# Mutating a helical minibinder against an ArsR family regulator

A helical surface that mixes leucines and valines with lysine, arginine and acidic side chains poses an awkward problem: a binder has to cover the greasy parts while accommodating the charges beside them. This site belonged to an ArsR family transcriptional regulator from Thermoprotei. Both the structures and the effects on binding were computed from models of the interface, not measured.

Target sequence: MSVLLTSRGRYKILKVIYDYGEVNISRIARETGLNYSYVRKYLNELKSAGIVNERIFGRAKMYSINYTSSKALLVRDLLKVLDEVES

Starting binder, 78 residues: MSRRARELLAEIARIHADNKADLARLGRERKRELQAARDAGDEEAEERVRLKYFARGMRIVEFHRRKLERVMRLLAAE

Predicted complex (target, then binder):
């Protein structure tokens, strides 16, 4: 799973989710400036890996870090460390 | 609870603690490099530092994730 290792885009997507707490794909795309299809592909990968949760409100899909997963908590701890200098 | 299960739970706790410690060291290194780039007024260097430390951080996370996955499978077998 190389999706989590290299990409500026992937870092930006994860950071937006972390910063907002819960956020829809349109907001993620707007905040990151990334192509909608790319954002959707990466969100599906993160969901499949158990890193994010998807919640459905009517037609809207909301994404958040999966705090009930021990694996996702390891990622959350990284995102927290990467945020400390910029706050 | 069996002795083996207690040992596996202790190992899970150690994995999380080690991950936090590794990431704390990473964060301190990142902070120094970001400050140096900012002091130089080099926005491209700042971006390079952010990406470098994200990549290094994800490698640390992946290392601990693999250990955690194995221990959790062993615990489930108890």
């Amino acid at each position: 799973m190389s999706v989590l290792l290299t990409s500026r885009g992937r870092y930006k997507i994860l950071k937006v989710i972390y910063d907002y707490g819960e956020v829809n794909i349109s907001r993620i795309a707007r905040e990151t400036g990334l192509n909608y299809s790319y954002v959707r592909k990466y969100l599906n990968e993160l969901k499949s890996a158990g890193i994010v949760n998807e919640r459905i409100f009517g037609r809207a899909k909301m994404y958040s870090i999966n705090y009930t997963s021990s694996k996702a908590l390891l990622v959350r701890d990284l995102l927290k460390v990467l945020d400390e200098v910029e706050s | 609870m069996s002795r083996r299960a207690r040992e596996l739970l202790a190992e899970i706790a150690r994995i999380h603690a080690d991950n936090k410690a590794d990431l704390a060291r990473l964060g301190r290194e990142r902070k120094r490099e970001l400050q140096a780039a900012r002091d130089a007024g080099d926005e491209e260097a700042e971006e390079r530092v952010r990406l470098k430390y994200f990549a290094r951080g994800m490698r640390i996370v992946e290392f601990h994730r693999r250990k955690l996955e194995r221990v959790m499978r062993l615990l489930a077998a108890e």

Each mutant was made from the running best and compared with it. Residues belong to the binder unless labelled as the target's.

## H16F

His16, on helix 1, lay against target Ser70 and Leu74. With phenylalanine there, predicted affinity was about the same, and the starting design stayed. The new ring also reached target Leu73, but that extra contact brought no evident benefit.

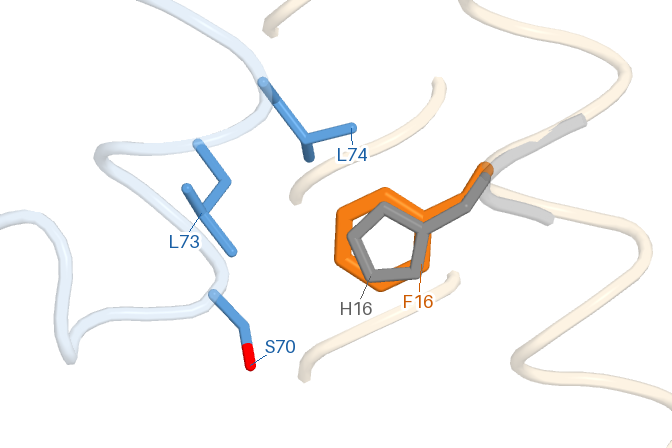
H16F beside target Ser70, Leu73 and Leu74, with the old side chain gray, the new one orange and target residues blue. Each close-up shows one of several predicted models, with close polar atoms joined by dashes; the text counts only contacts that most of the models share.

## H16N and R50H

This mutant replaced His16 again, along with helix 2's Arg50, which formed a salt bridge with target Glu86. It was predicted to bind far worse and was dropped. The model could not place the binder confidently, so no new contacts could be read. Reduced coverage of target Leu74 or loss of the salt bridge might have contributed.

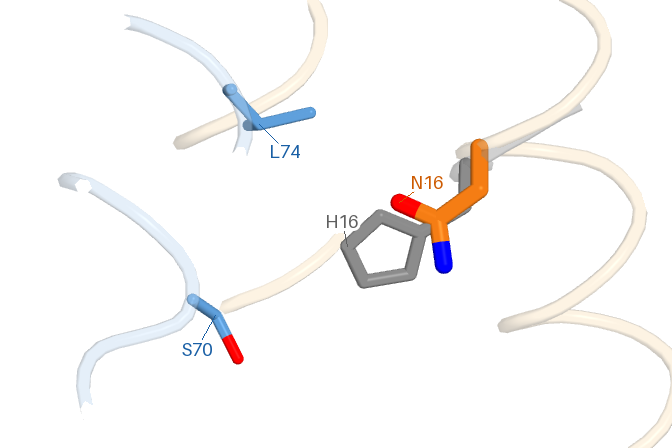
H16N with target Ser70 and Leu74.

## R65S

Arg65, on helix 2, rested against target Lys71, putting positive charges close together. Serine was computed to be favorable, and this mutant became the running best. Ser65 only grazed target Lys71 and Leu74, so the gain probably came from relieving repulsion.

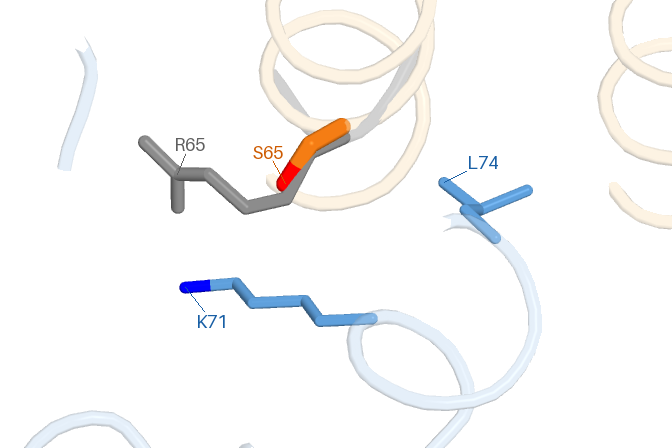
R65S with target Lys71 and Leu74.

## K31R

Lys31, on helix 1, had no lasting target contact in the running best. Arginine left predicted binding essentially unchanged and was not kept. It found no steady partner either, as might be expected of a swap that preserved the charge.

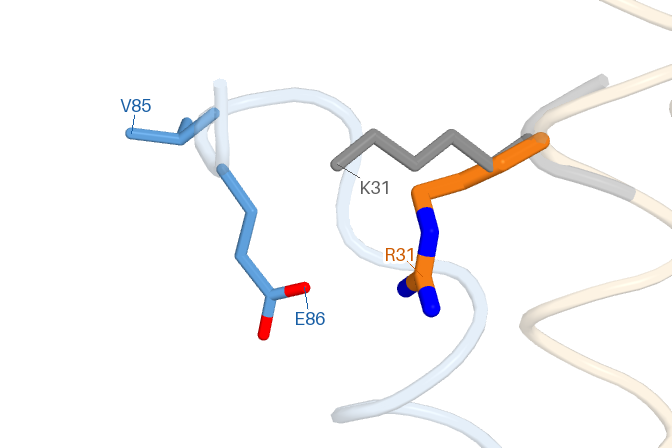
K31R with target Val85 and Glu86.

## R14Q

Arg14 sat on helix 1 without engaging the target. The glutamine mutant was predicted to bind about as well and was set aside. Gln14 also stayed clear of the interface, suggesting that this charge mattered little.

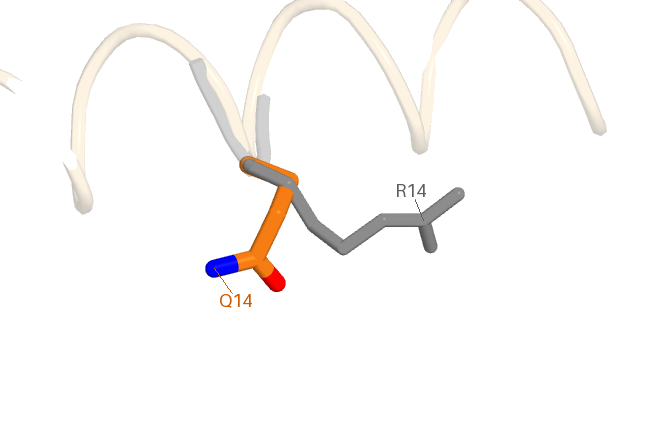
R14Q, with no target residue near enough to draw.

## H16F and M72E

His16 still touched target Ser70 and Leu74, while Met72, on helix 2, had no stable contact. The pair was predicted to strengthen binding, and both mutations joined R65S in the running best.

Phe16 again added target Leu73, and Glu72 hydrogen bonded to target Ser70. The earlier neutral result for H16F makes it tempting to credit the glutamate. However, that comparison preceded R65S, and M72E was never tested alone.

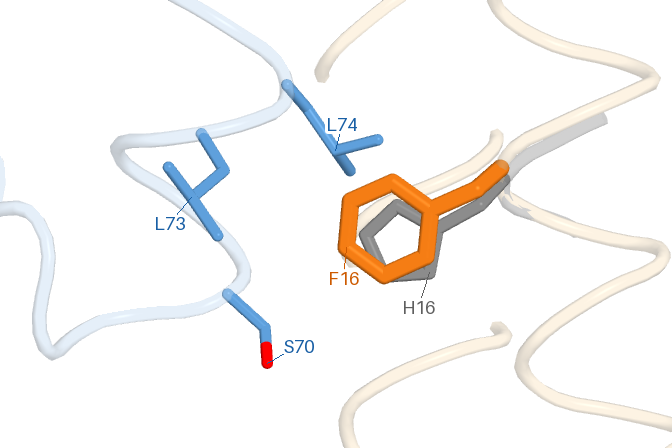
H16F with target Ser70, Leu73 and Leu74.

## R50F and G57W

In this background, Arg50 only brushed target Tyr11, and Gly57, also on helix 2, was just within reach of target Leu78. Predicted affinity fell sharply, and neither mutation was kept.

Phe50 met target Arg8, Trp57 spread across target Leu78, Val81, Leu82 and Val85, and Ser65 settled against target Lys71. Meanwhile, Leu23 lost target Asp77, and Arg30 lost its packing and backbone hydrogen bond with target Leu82. The tryptophan may have wedged helix 1 away, although R50F could also have been costly.

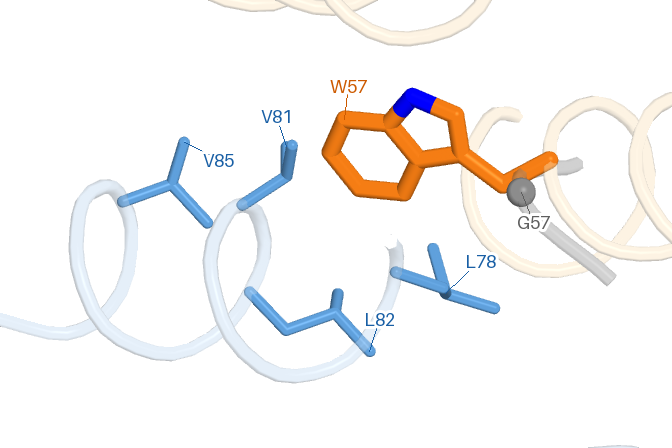
G57W with target Leu78, Val81, Leu82 and Val85.

## H64N

His64, on helix 2, made only glancing contact with target Leu74. Asparagine was computed to be neutral and was not adopted. It stayed similarly peripheral, and Leu68 slipped off target Ser70 at no apparent cost.

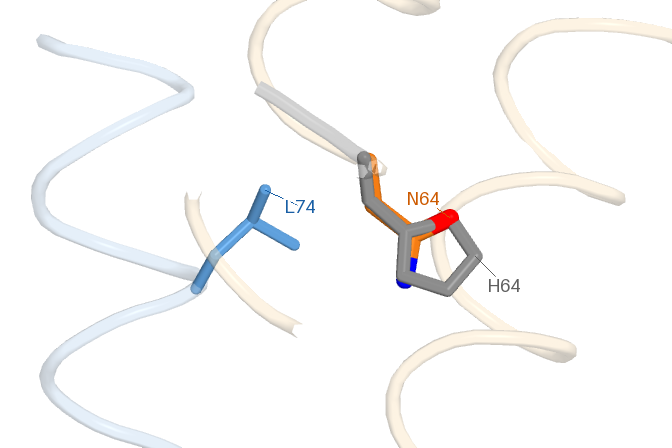
H64N with target Leu74.

## R30W and E72H

Arg30, on helix 1, lay against target Leu82 and hydrogen bonded to its backbone, while Glu72 bonded to target Ser70. Replacing both made no clear difference to predicted affinity, so the running best stood.

Trp30 covered target Val81, Leu82 and Val85, and His72 merely skimmed target Ser70. Arg50 gained target Glu86, while Phe54 lost target Leu82. Either the hydrogen bonds were worth little or the new packing compensated for them.

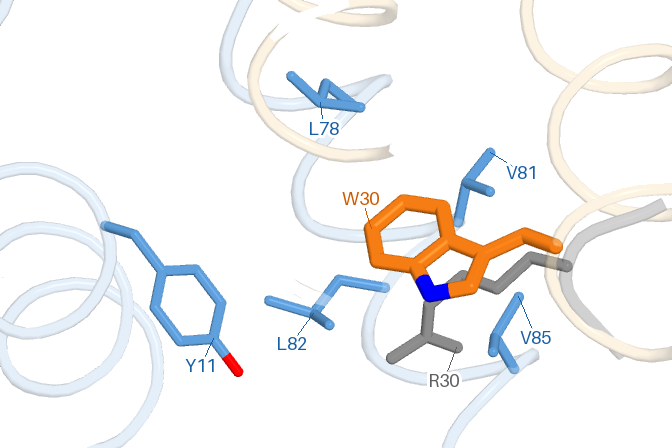
R30W with target Tyr11, Leu78, Val81, Leu82 and Val85.

## L26E and G57L

Leu26, on helix 1, and Gly57 each sat at the fringe of target Leu78. The combination was computed to be strongly unfavorable and was discarded.

Glu26 had no steady partner, while Leu57 pressed on target Leu78 and Leu82. Phe54 traded target Leu14 for target Ser7, and Glu69 formed a salt bridge with target Lys71. Lys20 lost target Asp77, and Arg30 lost its backbone hydrogen bond. As with tryptophan, bulk at position 57 may have shifted the docking, but a charge near a hydrophobic patch was another plausible culprit.

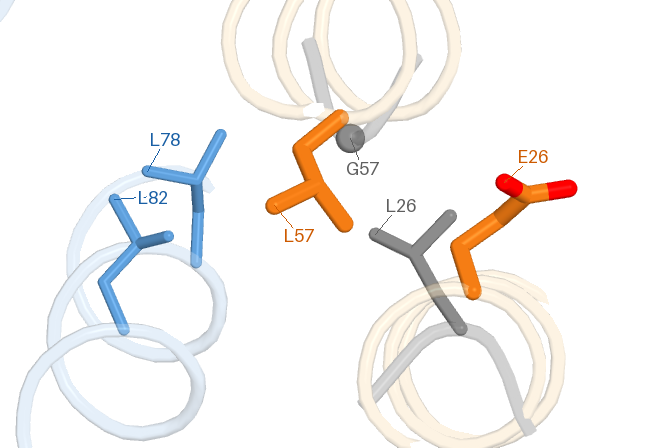
G57L and L26E with target Leu78 and Leu82.

## R14Q on the updated binder

Arg14 still lacked a target partner with Phe16 and Glu72 present. Predicted binding was again unchanged, and arginine stayed. Gln14 made no steady contact here either, consistent with a position outside the interface.

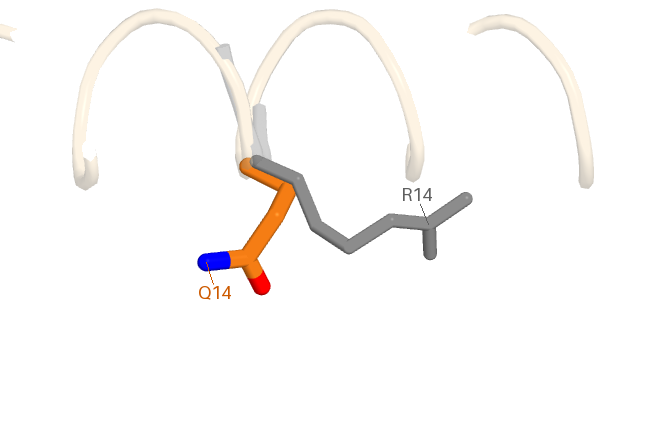
R14Q in the updated binder, with no target residue close enough to show.

## F16M and L51M

Phe16 covered target Ser70, Leu73 and Leu74, and helix 2's Leu51 leaned on target Arg8. The double mutant was predicted to bind worse and was not retained.

Both methionines kept those partners, but Lys20 lost target Asp77 and Phe54 lost target Leu14. More flexible side chains may have supported the surrounding interface less well, though the contacts did not reveal which mutation was responsible.

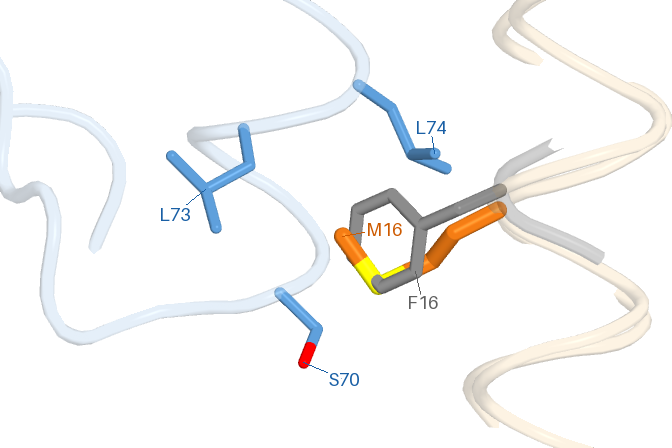
F16M with target Ser70, Leu73 and Leu74.

## R30A

Arg30 still held target Leu82 through packing and a backbone hydrogen bond. With alanine, predicted affinity was higher, and the mutation entered the running best.

Ala30 touched target Val85, and nearby residues found partners. Lys31 hydrogen bonded to the backbone of target Ser87, Leu34 met target Glu86, and Arg38 bonded to that glutamate's backbone. Removing the long side chain probably let the target's C-terminal end settle against helix 1. Tryptophan, tried alongside E72H, had not produced these bonds.

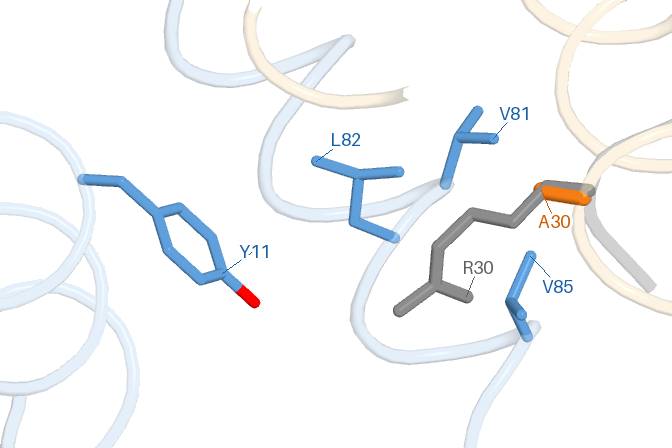
R30A with target Tyr11, Val81, Leu82 and Val85.

## F16Y and L68A

Phe16 lay across target Ser70, Leu73 and Leu74, and Leu68, on helix 2, also touched target Leu74. The mutant was predicted to bind about equally well and was not carried forward. Tyr16 lost target Leu73, and Ala68 only brushed target Ser70, suggesting some tolerance at this end of the site.

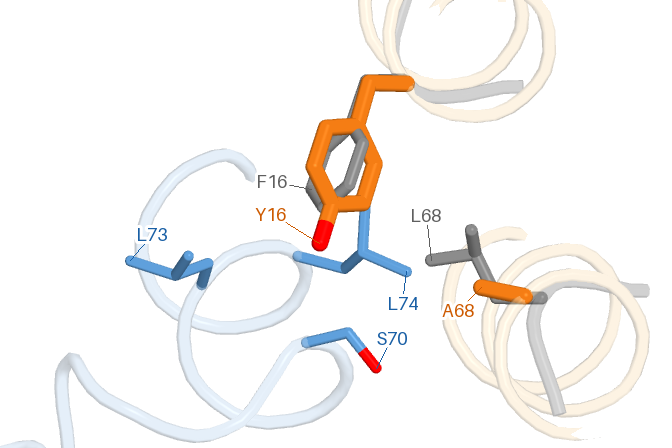
F16Y and L68A with target Ser70, Leu73 and Leu74.

## M58F

Met58, on helix 2, sat against target Val75 and Leu78. Phenylalanine had no clear effect on predicted binding, so methionine remained. The ring kept both partners and added target Arg10 and Ile51. The contacts did not explain why this wider reach brought no gain.

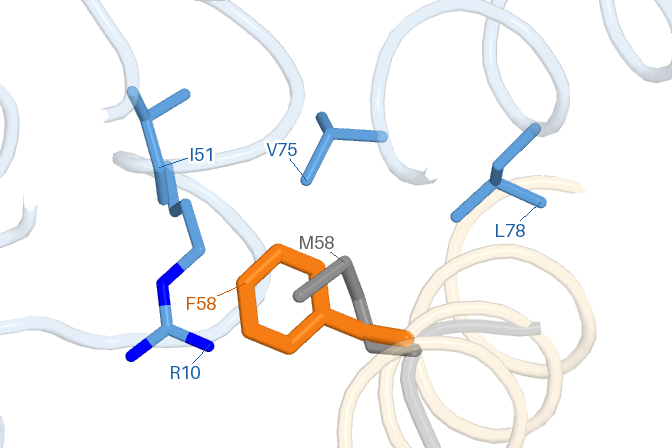
M58F with target Arg10, Ile51, Val75 and Leu78.

## L51W and Y53M

Leu51 contacted target Arg8 and Tyr11, while Tyr53, also on helix 2, lightly touched target Leu78 and Leu82. These mutations were predicted to weaken binding greatly and were dropped.

Trp51 kept the same partners, Met53 met target Leu82 and Val85, and Met58 lost target Val75. The larger ring or the loss of the tyrosine may have disturbed how helix 2 sat, but these modest contact changes did not account for so large a loss.

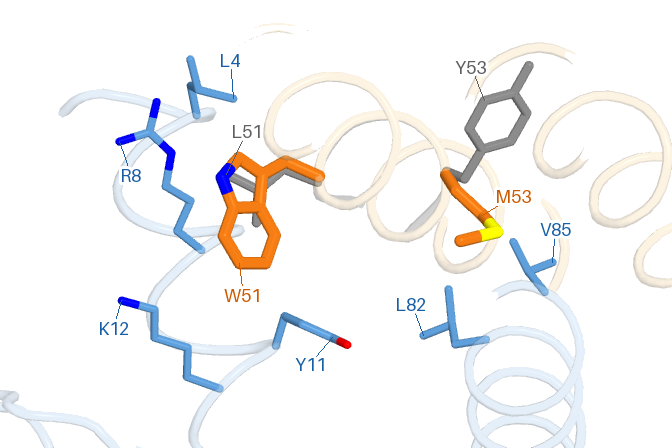
L51W and Y53M with target Leu4, Arg8, Tyr11, Lys12, Leu82 and Val85.

## The overall best design

The best design carried H16F, R30A, R65S and M72E. It had a confidently modelled interface and was predicted to bind far better than the starting binder.

Final sequence: MSRRARELLAEIARIFADNKADLARLGREAKRELQAARDAGDEEAEERVRLKYFARGMRIVEFHSRKLERVERLLAAE

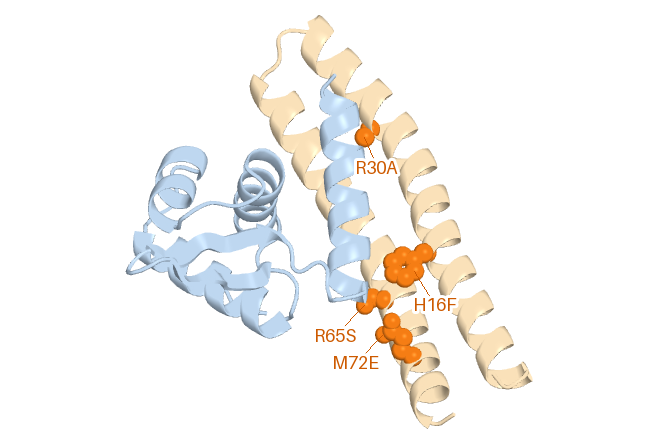
The final complex, with the target pale blue, the binder pale orange and side chains that differ from the start as orange spheres.

## What this target wants from a binder

The predictions favored hydrophobic coverage of target Leu74, Val75, Leu78 and Leu82, supplied by Phe16, Leu23, Phe54, Met58 and Val61. Phe54 also reached target Tyr11 and Leu14, with Leu51 alongside on target Arg8 and Tyr11. Position 58 accepted methionine or phenylalanine, and ring-bearing side chains were tolerated at 16.

At the target's C-terminal end, the models preferred a small residue at 30, with Lys31 and Arg38 hydrogen bonding to the target backbone and Arg38 and Arg50 pairing with target Glu86. Near target Lys71, they favored small, uncharged serine over arginine at 65. Glu72 offered a hydrogen bond to target Ser70, though its individual value remained uncertain.

The predictions argued against a positive charge facing target Lys71 and against adding bulk merely to make more contacts. They also suggested keeping Gly57, Arg50 and Leu51: every mutant that altered one of them was predicted to bind worse, although each also carried a second mutation.